Designing a nanobody against an actinomycete glutaredoxin

The target, glutaredoxin from Actinomycetes (possibly one domain of it): MAEGVRGAVLVTLSDREDAEELAEQLLEQGYEPCLVHRDMLAGEDDAEDVDWVIEVHTGPHGGPAVFDEPHLAALAEDYGGFAAAE

The starting nanobody, numbered sequentially rather than by an antibody scheme: QVQLQESGGGLVQPGGSLRLSCAASGFDLGSYLLRWYRQAPGEEREFVAFIGLSGGTTNYADSVKGRFTISRDNGKNTLYLQMNSLKPEDTAVYFCVARDGRGERSWGQGTQVTVSS

Backbone model:
């Protein structure tokens, strides 16, 4: 089904420059990353964080990005973020 | 309190090599994303190299790939840039930068590299 999220990996970072740099790296590796700015909902005024999410749907081989999740997770973690399959 | 000190710059002939060091004091580099930037006179700062938290991920500007190697030694609290096959266009002030998990950036003062005959 349905809403087109099957097999995607979302890489979440807290810093714009890091996210832009990682997205460029992914593009060079043959992915088609889509960088999206997401506001986080926070309960504290001074704790409002802004997430930068790189959406990756397809790997360089044309298959779902989730098949590359270990690689994507390693990159995300080395940038201080995380990856999750969607 | 966080301080970064670059060293190792100097004058070198084309084709030569230099190794830059960036020593940290007042904090532990192991938790920081580390980069080198450079700035030639009259130019904007230019990204040179990145090394991730574990040291397993590196990234380089196209202009330096294959010639420069970034590394970190967390035991010595020091970031390095090995520069080989230097060209006149590599002439610049080189800066190290550390970014914490909150996005705060600490910059070094810079070290001059001059590549000239």
């Amino acid at each position: 089904m349905a809403e087109g999220v099957r097999g995607a990996v979302l890489v979440t970072l807290s810093d714009r420059e890091d996210a832009e740099e990682l997205a460029e790296q992914l593009l060079e590796q043959g992915y088609e990353p889509c960088l999206v700015h997401r506001d986080m909902l926070a309960g504290e005024d001074d704790a409002e964080d802004v997430d930068w999410v790189i959406e990756v749907h397809t790997g360089p081989h044309g298959g779902p990005a989730v098949f590359d999740e270990p690689h994507l997770a390693a990159l995300a973690e080395d940038y201080g973020g995380f990856a999750a399959a969607e | 309190q966080v301080q970064l000190q670059e060293s190792g710059g100097g004058l070198v002939q084309p084709g030569g090599s230099l190794r830059l060091s960036c020593a940290a004091s007042g904090f532990d580099l192991g938790s920081y994303l580390l980069r080198w930037y450079r700035q030639a006179p009259g130019e904007e700062r230019e990204f040179v190299a990145f090394i991730g938290l574990s040291g397993g991920t590196t990234n380089y500007a196209d202009s330096v790939k294959g010639r420069f190697t970034i590394s970190r030694d967390n035991g010595k609290n020091t970031l390095y840039l090995q520069m080989n096959s230097l060209k006149p266009e590599d002439t610049a002030v080189y800066f190290c930068v550390a970014r914490d998990g909150r996005g705060e950036r600490s910059w070094g003062q810079g070290t001059q590299v001059t590549v000239s005959s």

All structures and binding outcomes here are computed predictions, and none has been measured.

1. Q: What does L33Q/G101Y, in the binder's CDR1 and CDR3 loops, do to the starting design? A: Computed binding goes down, so the starting design remains the incumbent, the best so far. Binder L33 rests against target Y79, while binder G101 only grazes target S14. The variant has no reliable placement, leaving its contacts unknown. Polar glutamine may suit the aromatic ring less well than leucine, though the added bulk at 101 could also be responsible.

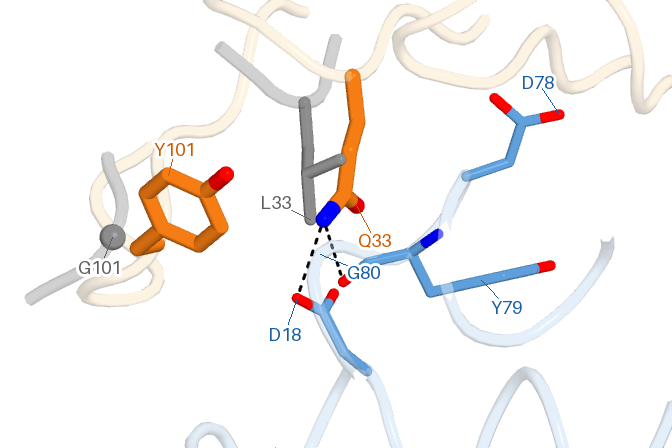
L33Q/G101Y is shown with old side chains in gray, new ones in orange, and target D18, D78, Y79 and G80 in blue. These views use one predicted model apiece and draw its polar contacts as dashes; the discussion ignores those that don't recur across predictions.

2. Q: How does the binder fare with S54T/N59I in CDR2? A: The pair is predicted to weaken binding and is dropped. In the incumbent, S54 hydrogen-bonds to target D78 through both backbone and side chain, and N59 hydrogen-bonds to target E21 while touching target Q25. The variant's position is uncertain. Isoleucine cannot replace the amide's hydrogen bond, and threonine's extra methyl might crowd the loop.

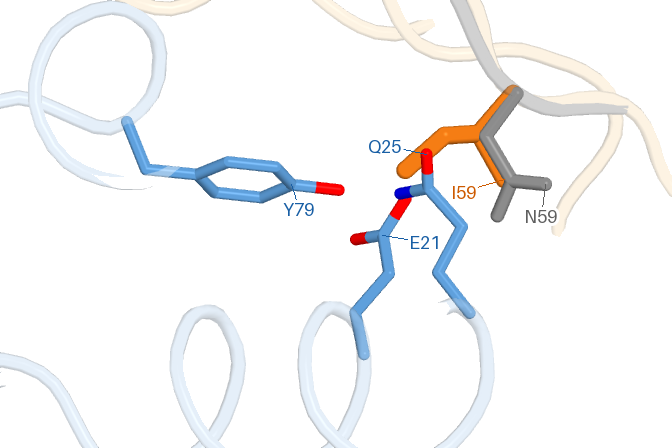
N59I is laid onto the earlier design's pose beside target E21, Q25 and Y79.

3. Q: What happens when F50W/T57H enlarges two CDR2 side chains? A: Computed binding falls sharply, and the incumbent stands. Binder F50 lies against target E21 and Y79, while binder T57 fits against target L75 and D78 and hydrogen-bonds to the latter. No dependable complex emerges for the variant. Larger rings may lack room against these helices, and histidine removes a hydroxyl well suited to a carboxylate.

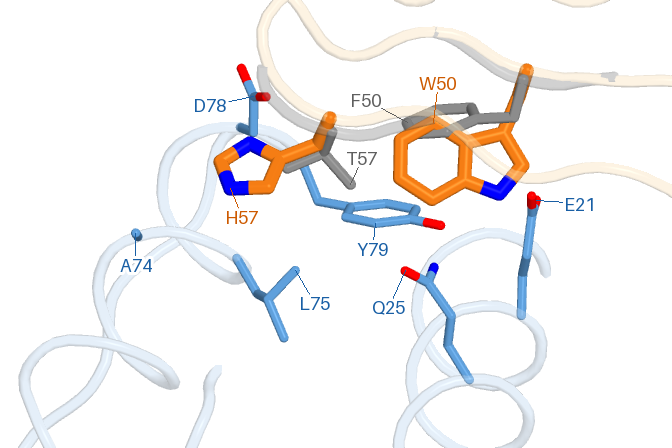
F50W/T57H is overlaid on the earlier pose with target E21, L75, D78 and Y79.

4. Q: What comes of replacing two CDR3 arginines through R99L/R105K? A: This is predicted to weaken binding greatly, and neither change is kept. Binder R99 touches target D15 and forms a salt bridge with target D18, while binder R105 pairs with target E17. The variant cannot be placed with confidence. Leucine removes a positive charge beside an acidic patch, a plausible cost, although the shorter reach of lysine at 105 may also matter.

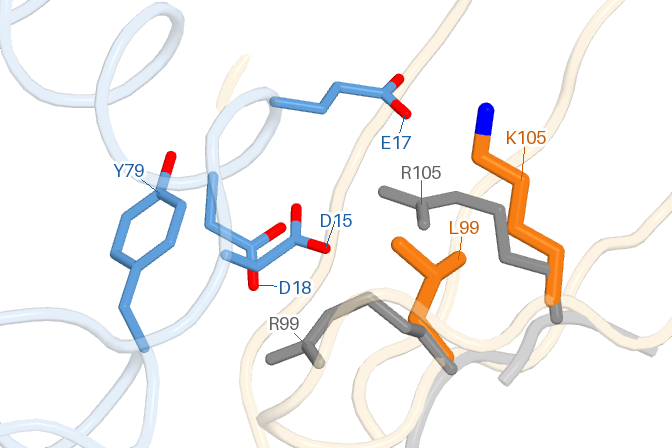
R99L/R105K is laid onto the earlier pose near target D15, E17 and D18.

5. Q: How does N59Y/R99K, spanning CDR2 and CDR3, compare with the incumbent? A: Computed binding goes up, and this variant becomes the incumbent. Binder Y59 gives up asparagine's hydrogen bond to target E21, but lies along target E21, Q25 and E28 and hydrogen-bonds to E28. Binder K99 forms salt bridges with both target D15 and D18, where arginine bridges only to D18. Tyrosine seems long enough to span successive helical turns, and lysine seems well placed between the acids. Either change could supply the gain.

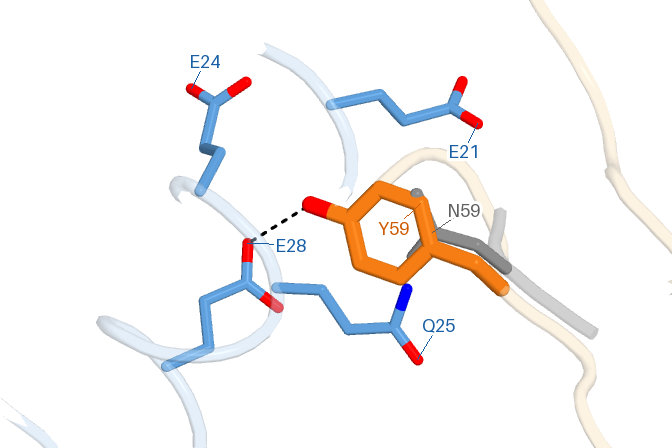
N59Y appears alongside target E21, E24, Q25 and E28.

6. Q: What is the effect of L33A/G56L in CDR1 and CDR2? A: Computed binding drops steeply, so the variant is set aside. The incumbent's L33 contacts target Y79, and the backbone of its G56 hydrogen-bonds to target D78. With no trustworthy structure for the variant, the cause is open. Alanine may be too short to reach the ring, while leucine could strain a loop that benefits from glycine's flexibility.

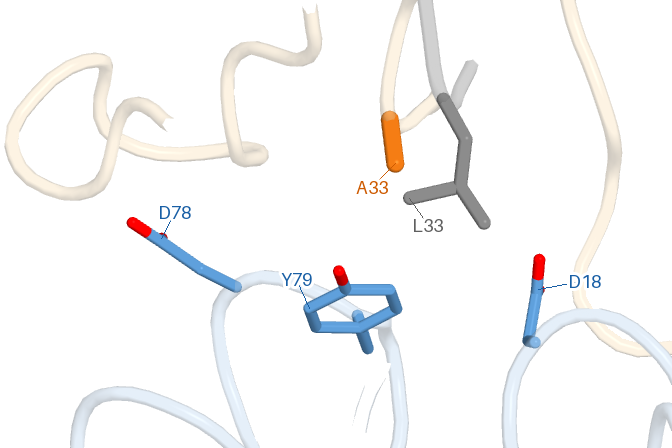
L33A is drawn with target D18, D78 and Y79.

7. Q: What if F50Y/Y59F adds a hydroxyl to one CDR2 ring and removes it from another? A: The exchange is predicted to weaken binding and is not adopted. Binder Y50 retains phenylalanine's contact with target Y79 and adds a hydrogen bond to the backbone of target D78. Binder F59 still covers the helix, now touching target E24 too, but loses the hydrogen bond to target E28. Elsewhere, binder Y37 gains a hydrogen bond to target E17, and binder T57 meets target Y79. The lost bond, or the cost of burying a hydroxyl at 50, may outweigh these additions.

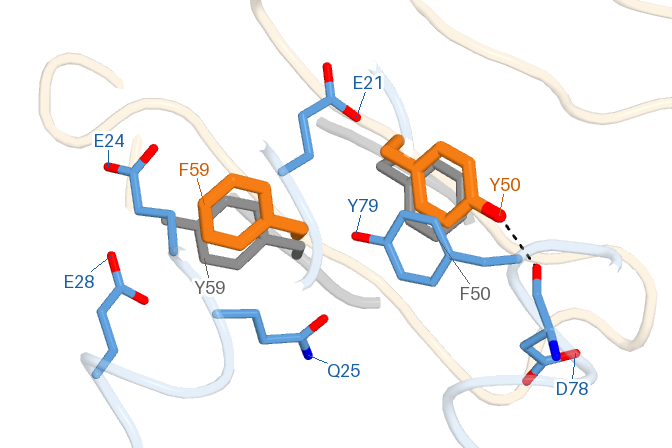
F50Y/Y59F is shown among target E21, E24, Q25, E28, D78 and Y79.

8. Q: How does the CDR2 swap F50L/L53F turn out? A: Computed binding goes far down, leaving the incumbent in place. Binder F50 sits against target Y79, and binder L53 both touches target D78 and holds it through backbone hydrogen bonds. The new contacts cannot be read reliably. Leucine at 50 forfeits contact between aromatic rings, and a ring at 53 might displace the bonded backbone.

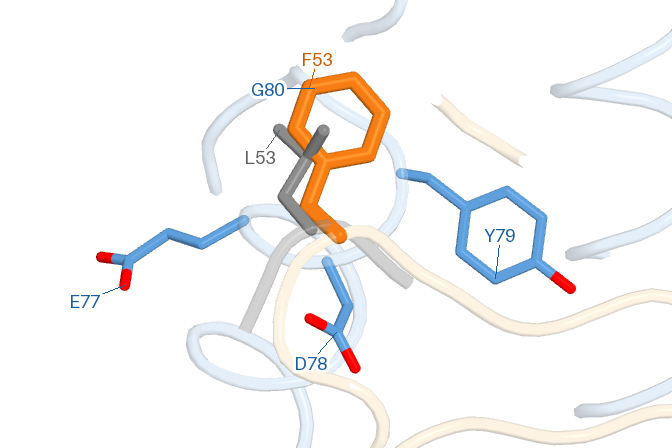
L53F is pictured beside target E77, D78, Y79 and G80.

9. Q: What follows from Y59N/G101S, which restores the CDR2 asparagine and puts serine in CDR3? A: Binding is predicted to weaken, and the incumbent stays. Binder N59 touches only target Q25, giving up tyrosine's contacts with target E21 and E28. Binder S101 makes a backbone hydrogen bond to target S14, which glycine merely brushes. That addition apparently does not make up for covering less of the helix.

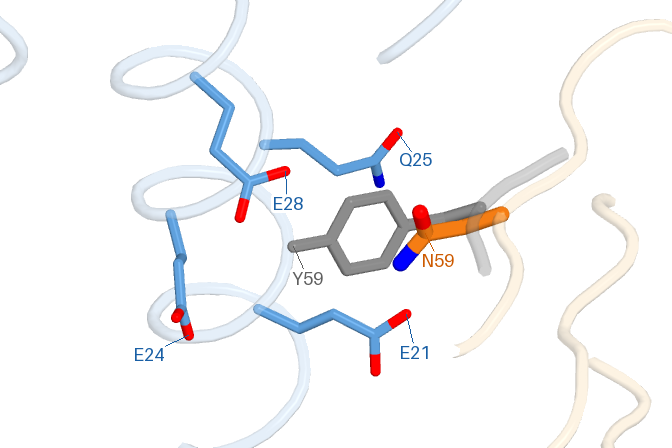
Y59N is seen against target E21, E24, Q25 and E28.

10. Q: Where does F50A/R105E, in CDR2 and CDR3, take the design? A: Computed binding goes down markedly, and both changes are discarded. The incumbent sets F50 against target Y79 and R105 in a salt bridge with target E17. No convincing arrangement is found for the variant. Alanine probably leaves a gap where the ring sits, and glutamate would face a like charge, so both changes are plausible liabilities.

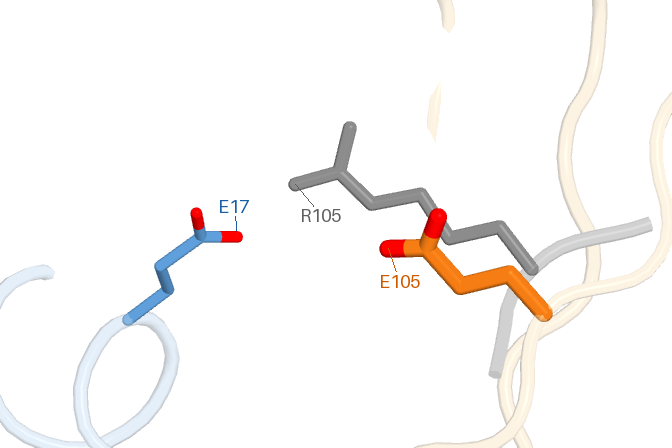
R105E is displayed with target E17.

11. Q: What does F50Y/Y59G do in CDR2? A: It is predicted to weaken binding severely and is not carried forward. Binder F50 contacts target Y79, while binder Y59 stretches across target E21, Q25 and E28. The variant's own contacts are uncertain. Variant 7 has the same F50Y on the same incumbent and loses less with phenylalanine at 59, which suggests that the ring there matters even without its hydroxyl.

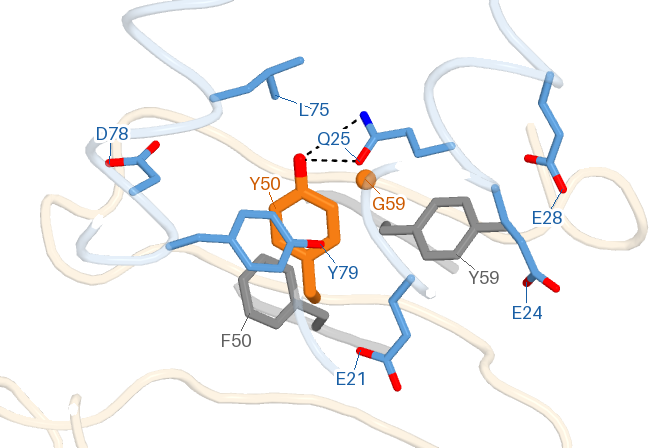
F50Y/Y59G is drawn with target E21, Q25, E28, D78 and Y79.

12. Q: How does Y59N/R102N, in CDR2 and CDR3, perform? A: Computed binding goes down, so the incumbent is retained. Binder N59 hydrogen-bonds to target E21 and touches target Q25, but lacks tyrosine's reach to target E28. Binder R102 has only a glancing contact with target D49, and N102 has no lasting one. As in variant 9, losing the tyrosine is a likely cause, though removing a positive charge near this acidic target may contribute.

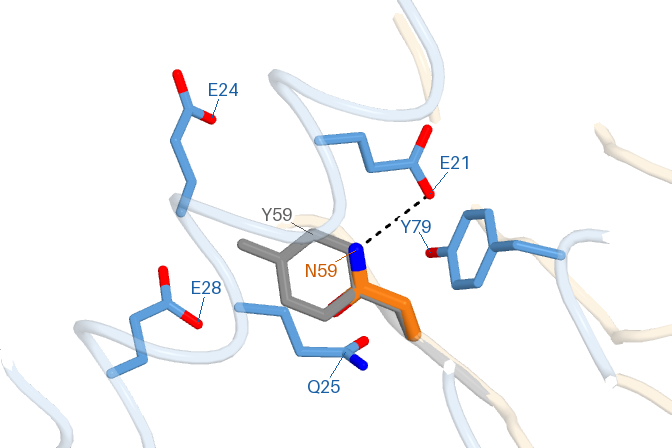
Y59N is shown with target E21, E24, Q25, E28 and Y79.

13. Q: What results from the adjacent CDR1 changes Y32H/L33Y? A: They are predicted to strengthen binding, and both enter the incumbent. Binder Y33 preserves leucine's contact with target Y79 and also reaches target D18, touching it and forming a hydrogen bond. Neither residue at binder position 32 engages the target steadily. Elsewhere, binder Y37 gains a hydrogen bond to target E17, and binder G56 loses its backbone bond to target D78. A ring tipped with a hydroxyl seems to suit the aromatic and acidic neighbours of position 33, although its effect is not separated from that of Y32H.

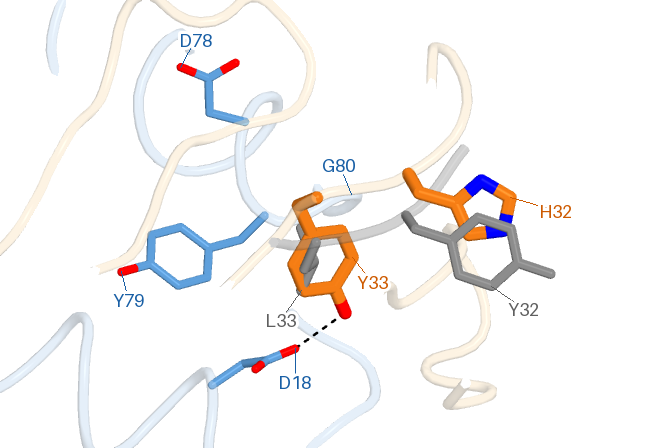
Y32H/L33Y appears with target D18, D78, Y79 and G80.

14. Q: What happens when G55R/G56F replaces two CDR2 glycines? A: Computed binding declines, and the glycines stay. Both only skim target D78 in the incumbent. Binder R55 does no more than that, forming no salt bridge, while binder F56 regains the backbone hydrogen bond to target D78. These contacts do not explain the loss, which might instead reflect strain in the loop.

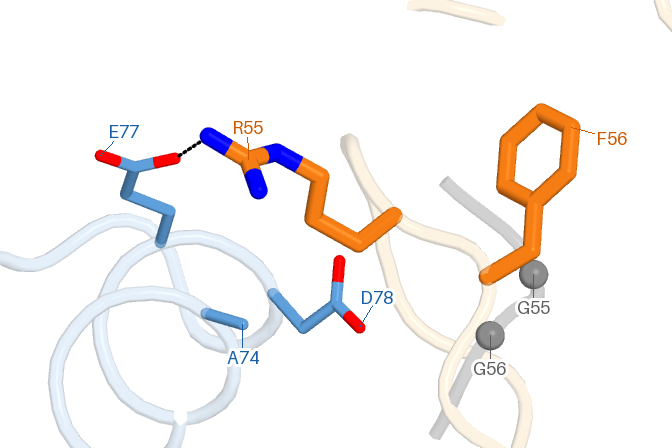
G55R/G56F is pictured near target A74, E77 and D78.

15. Q: How does the same loop respond to G52P/S54D? A: The pair is predicted to weaken binding substantially, so the incumbent holds. Binder G52 lies at the edge of contact with target D78, and binder S54 hydrogen-bonds to that residue. The variant lacks a dependable placement. Aspartate would put a negative charge next to the target's carboxylate, and proline could distort the backbone around it.

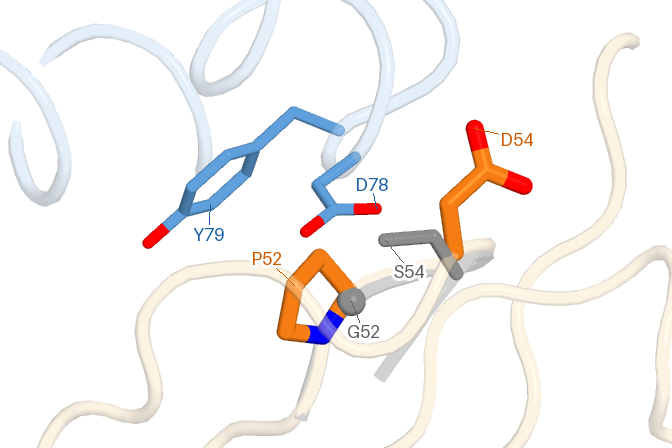
G52P/S54D is superimposed on the earlier pose beside target D78 and Y79.

16. Q: What is the outcome of L53I/G103N in CDR2 and CDR3? A: Computed binding goes up, making this variant the incumbent. Binder I53 keeps the same packing and backbone hydrogen bonds with target D78 as leucine. Binder G103 lightly touches target S14 and D15, whereas N103 has no persistent contact, and binder Y37 loses its hydrogen bond to target E17. The contacts leave the gain unexplained. One possibility is that the new residues steady their loops.

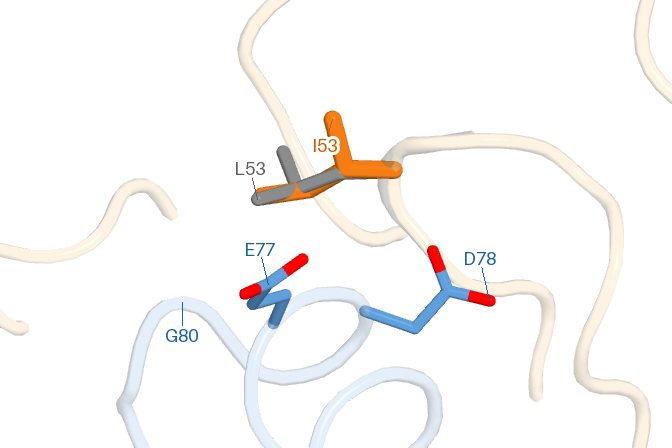
L53I is shown next to target E77, D78 and G80.

17. Q: How does F50Y/G55Q in CDR2 compare? A: Computed binding drops a long way, and the incumbent is unchanged. Binder F50 leans on target Y79, while binder G55 scarcely meets target D78. The prediction gives no reliable view of their replacements. Each position has figured in earlier losses, so an extra hydroxyl at 50, reduced flexibility at 55, or both may be responsible.

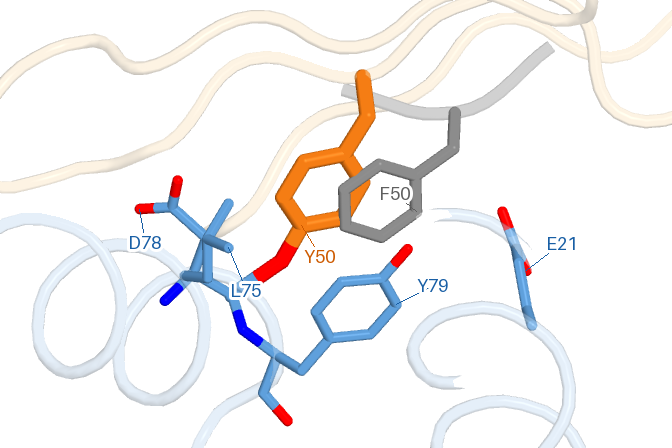
F50Y is drawn among target E21, L75, D78 and Y79.

18. Q: What does S31T/G56A, adding a methyl group each to CDR1 and CDR2, do? A: Computed binding stays about level, and the incumbent is kept. Neither serine nor threonine at binder position 31 has a stable target contact, and binder A56 just brushes target D78, as glycine does. Small additions seem to be tolerated at these peripheral sites.

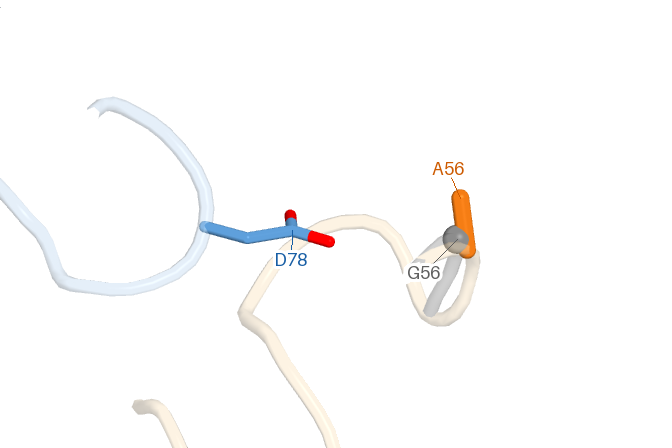
G56A is seen beside target D78.

The best design overall is variant 16, which carries Y32H/L33Y/L53I/N59Y/R99K/G103N and is predicted to bind far better than the starting nanobody.

Its sequence: QVQLQESGGGLVQPGGSLRLSCAASGFDLGSHYLRWYRQAPGEEREFVAFIGISGGTTYYADSVKGRFTISRDNGKNTLYLQMNSLKPEDTAVYFCVAKDGRNERSWGQGTQVTVSS

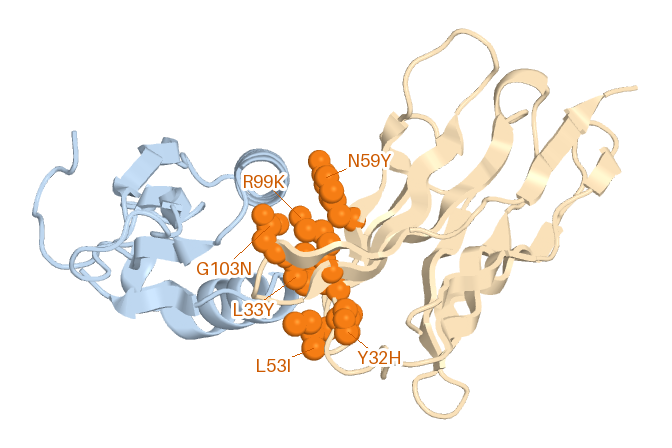
The whole final complex shows the target in pale blue and the binder in pale orange, with side chains that differ from the start as orange spheres.

The predictions favor a binder that meets this acidic surface with positive charges and hydrogen-bond donors, and sets aromatic rings against target Y79. Binder F50 and Y33 supply those rings, with Y33 also hydrogen-bonding to target D18. Tyrosine is the favored residue at binder position 59, where it spans target E21, Q25 and E28. Binder K99 pairs with target D15 and D18, binder R35 with target D18 and E21, and binder K65 with target E28. Binder F47 rests on target E21, and binder D62 sits near the like charge of target E28. Binder positions 35, 47, 62 and 65 are never varied, so their importance is untested.

Around target D78, the predictions favor a compact CDR2, with backbone hydrogen bonds from binder I53, small hydroxyl side chains at 54 and 57, and little bulk at 52, 55 and 56. They disfavor variants that replace binder F50, remove the ring at 59, put alanine or glutamine at 33, lose the charge at 99, or bring an acid to 54 or 105. Because the changes come in pairs, these preferences for individual positions remain inferences.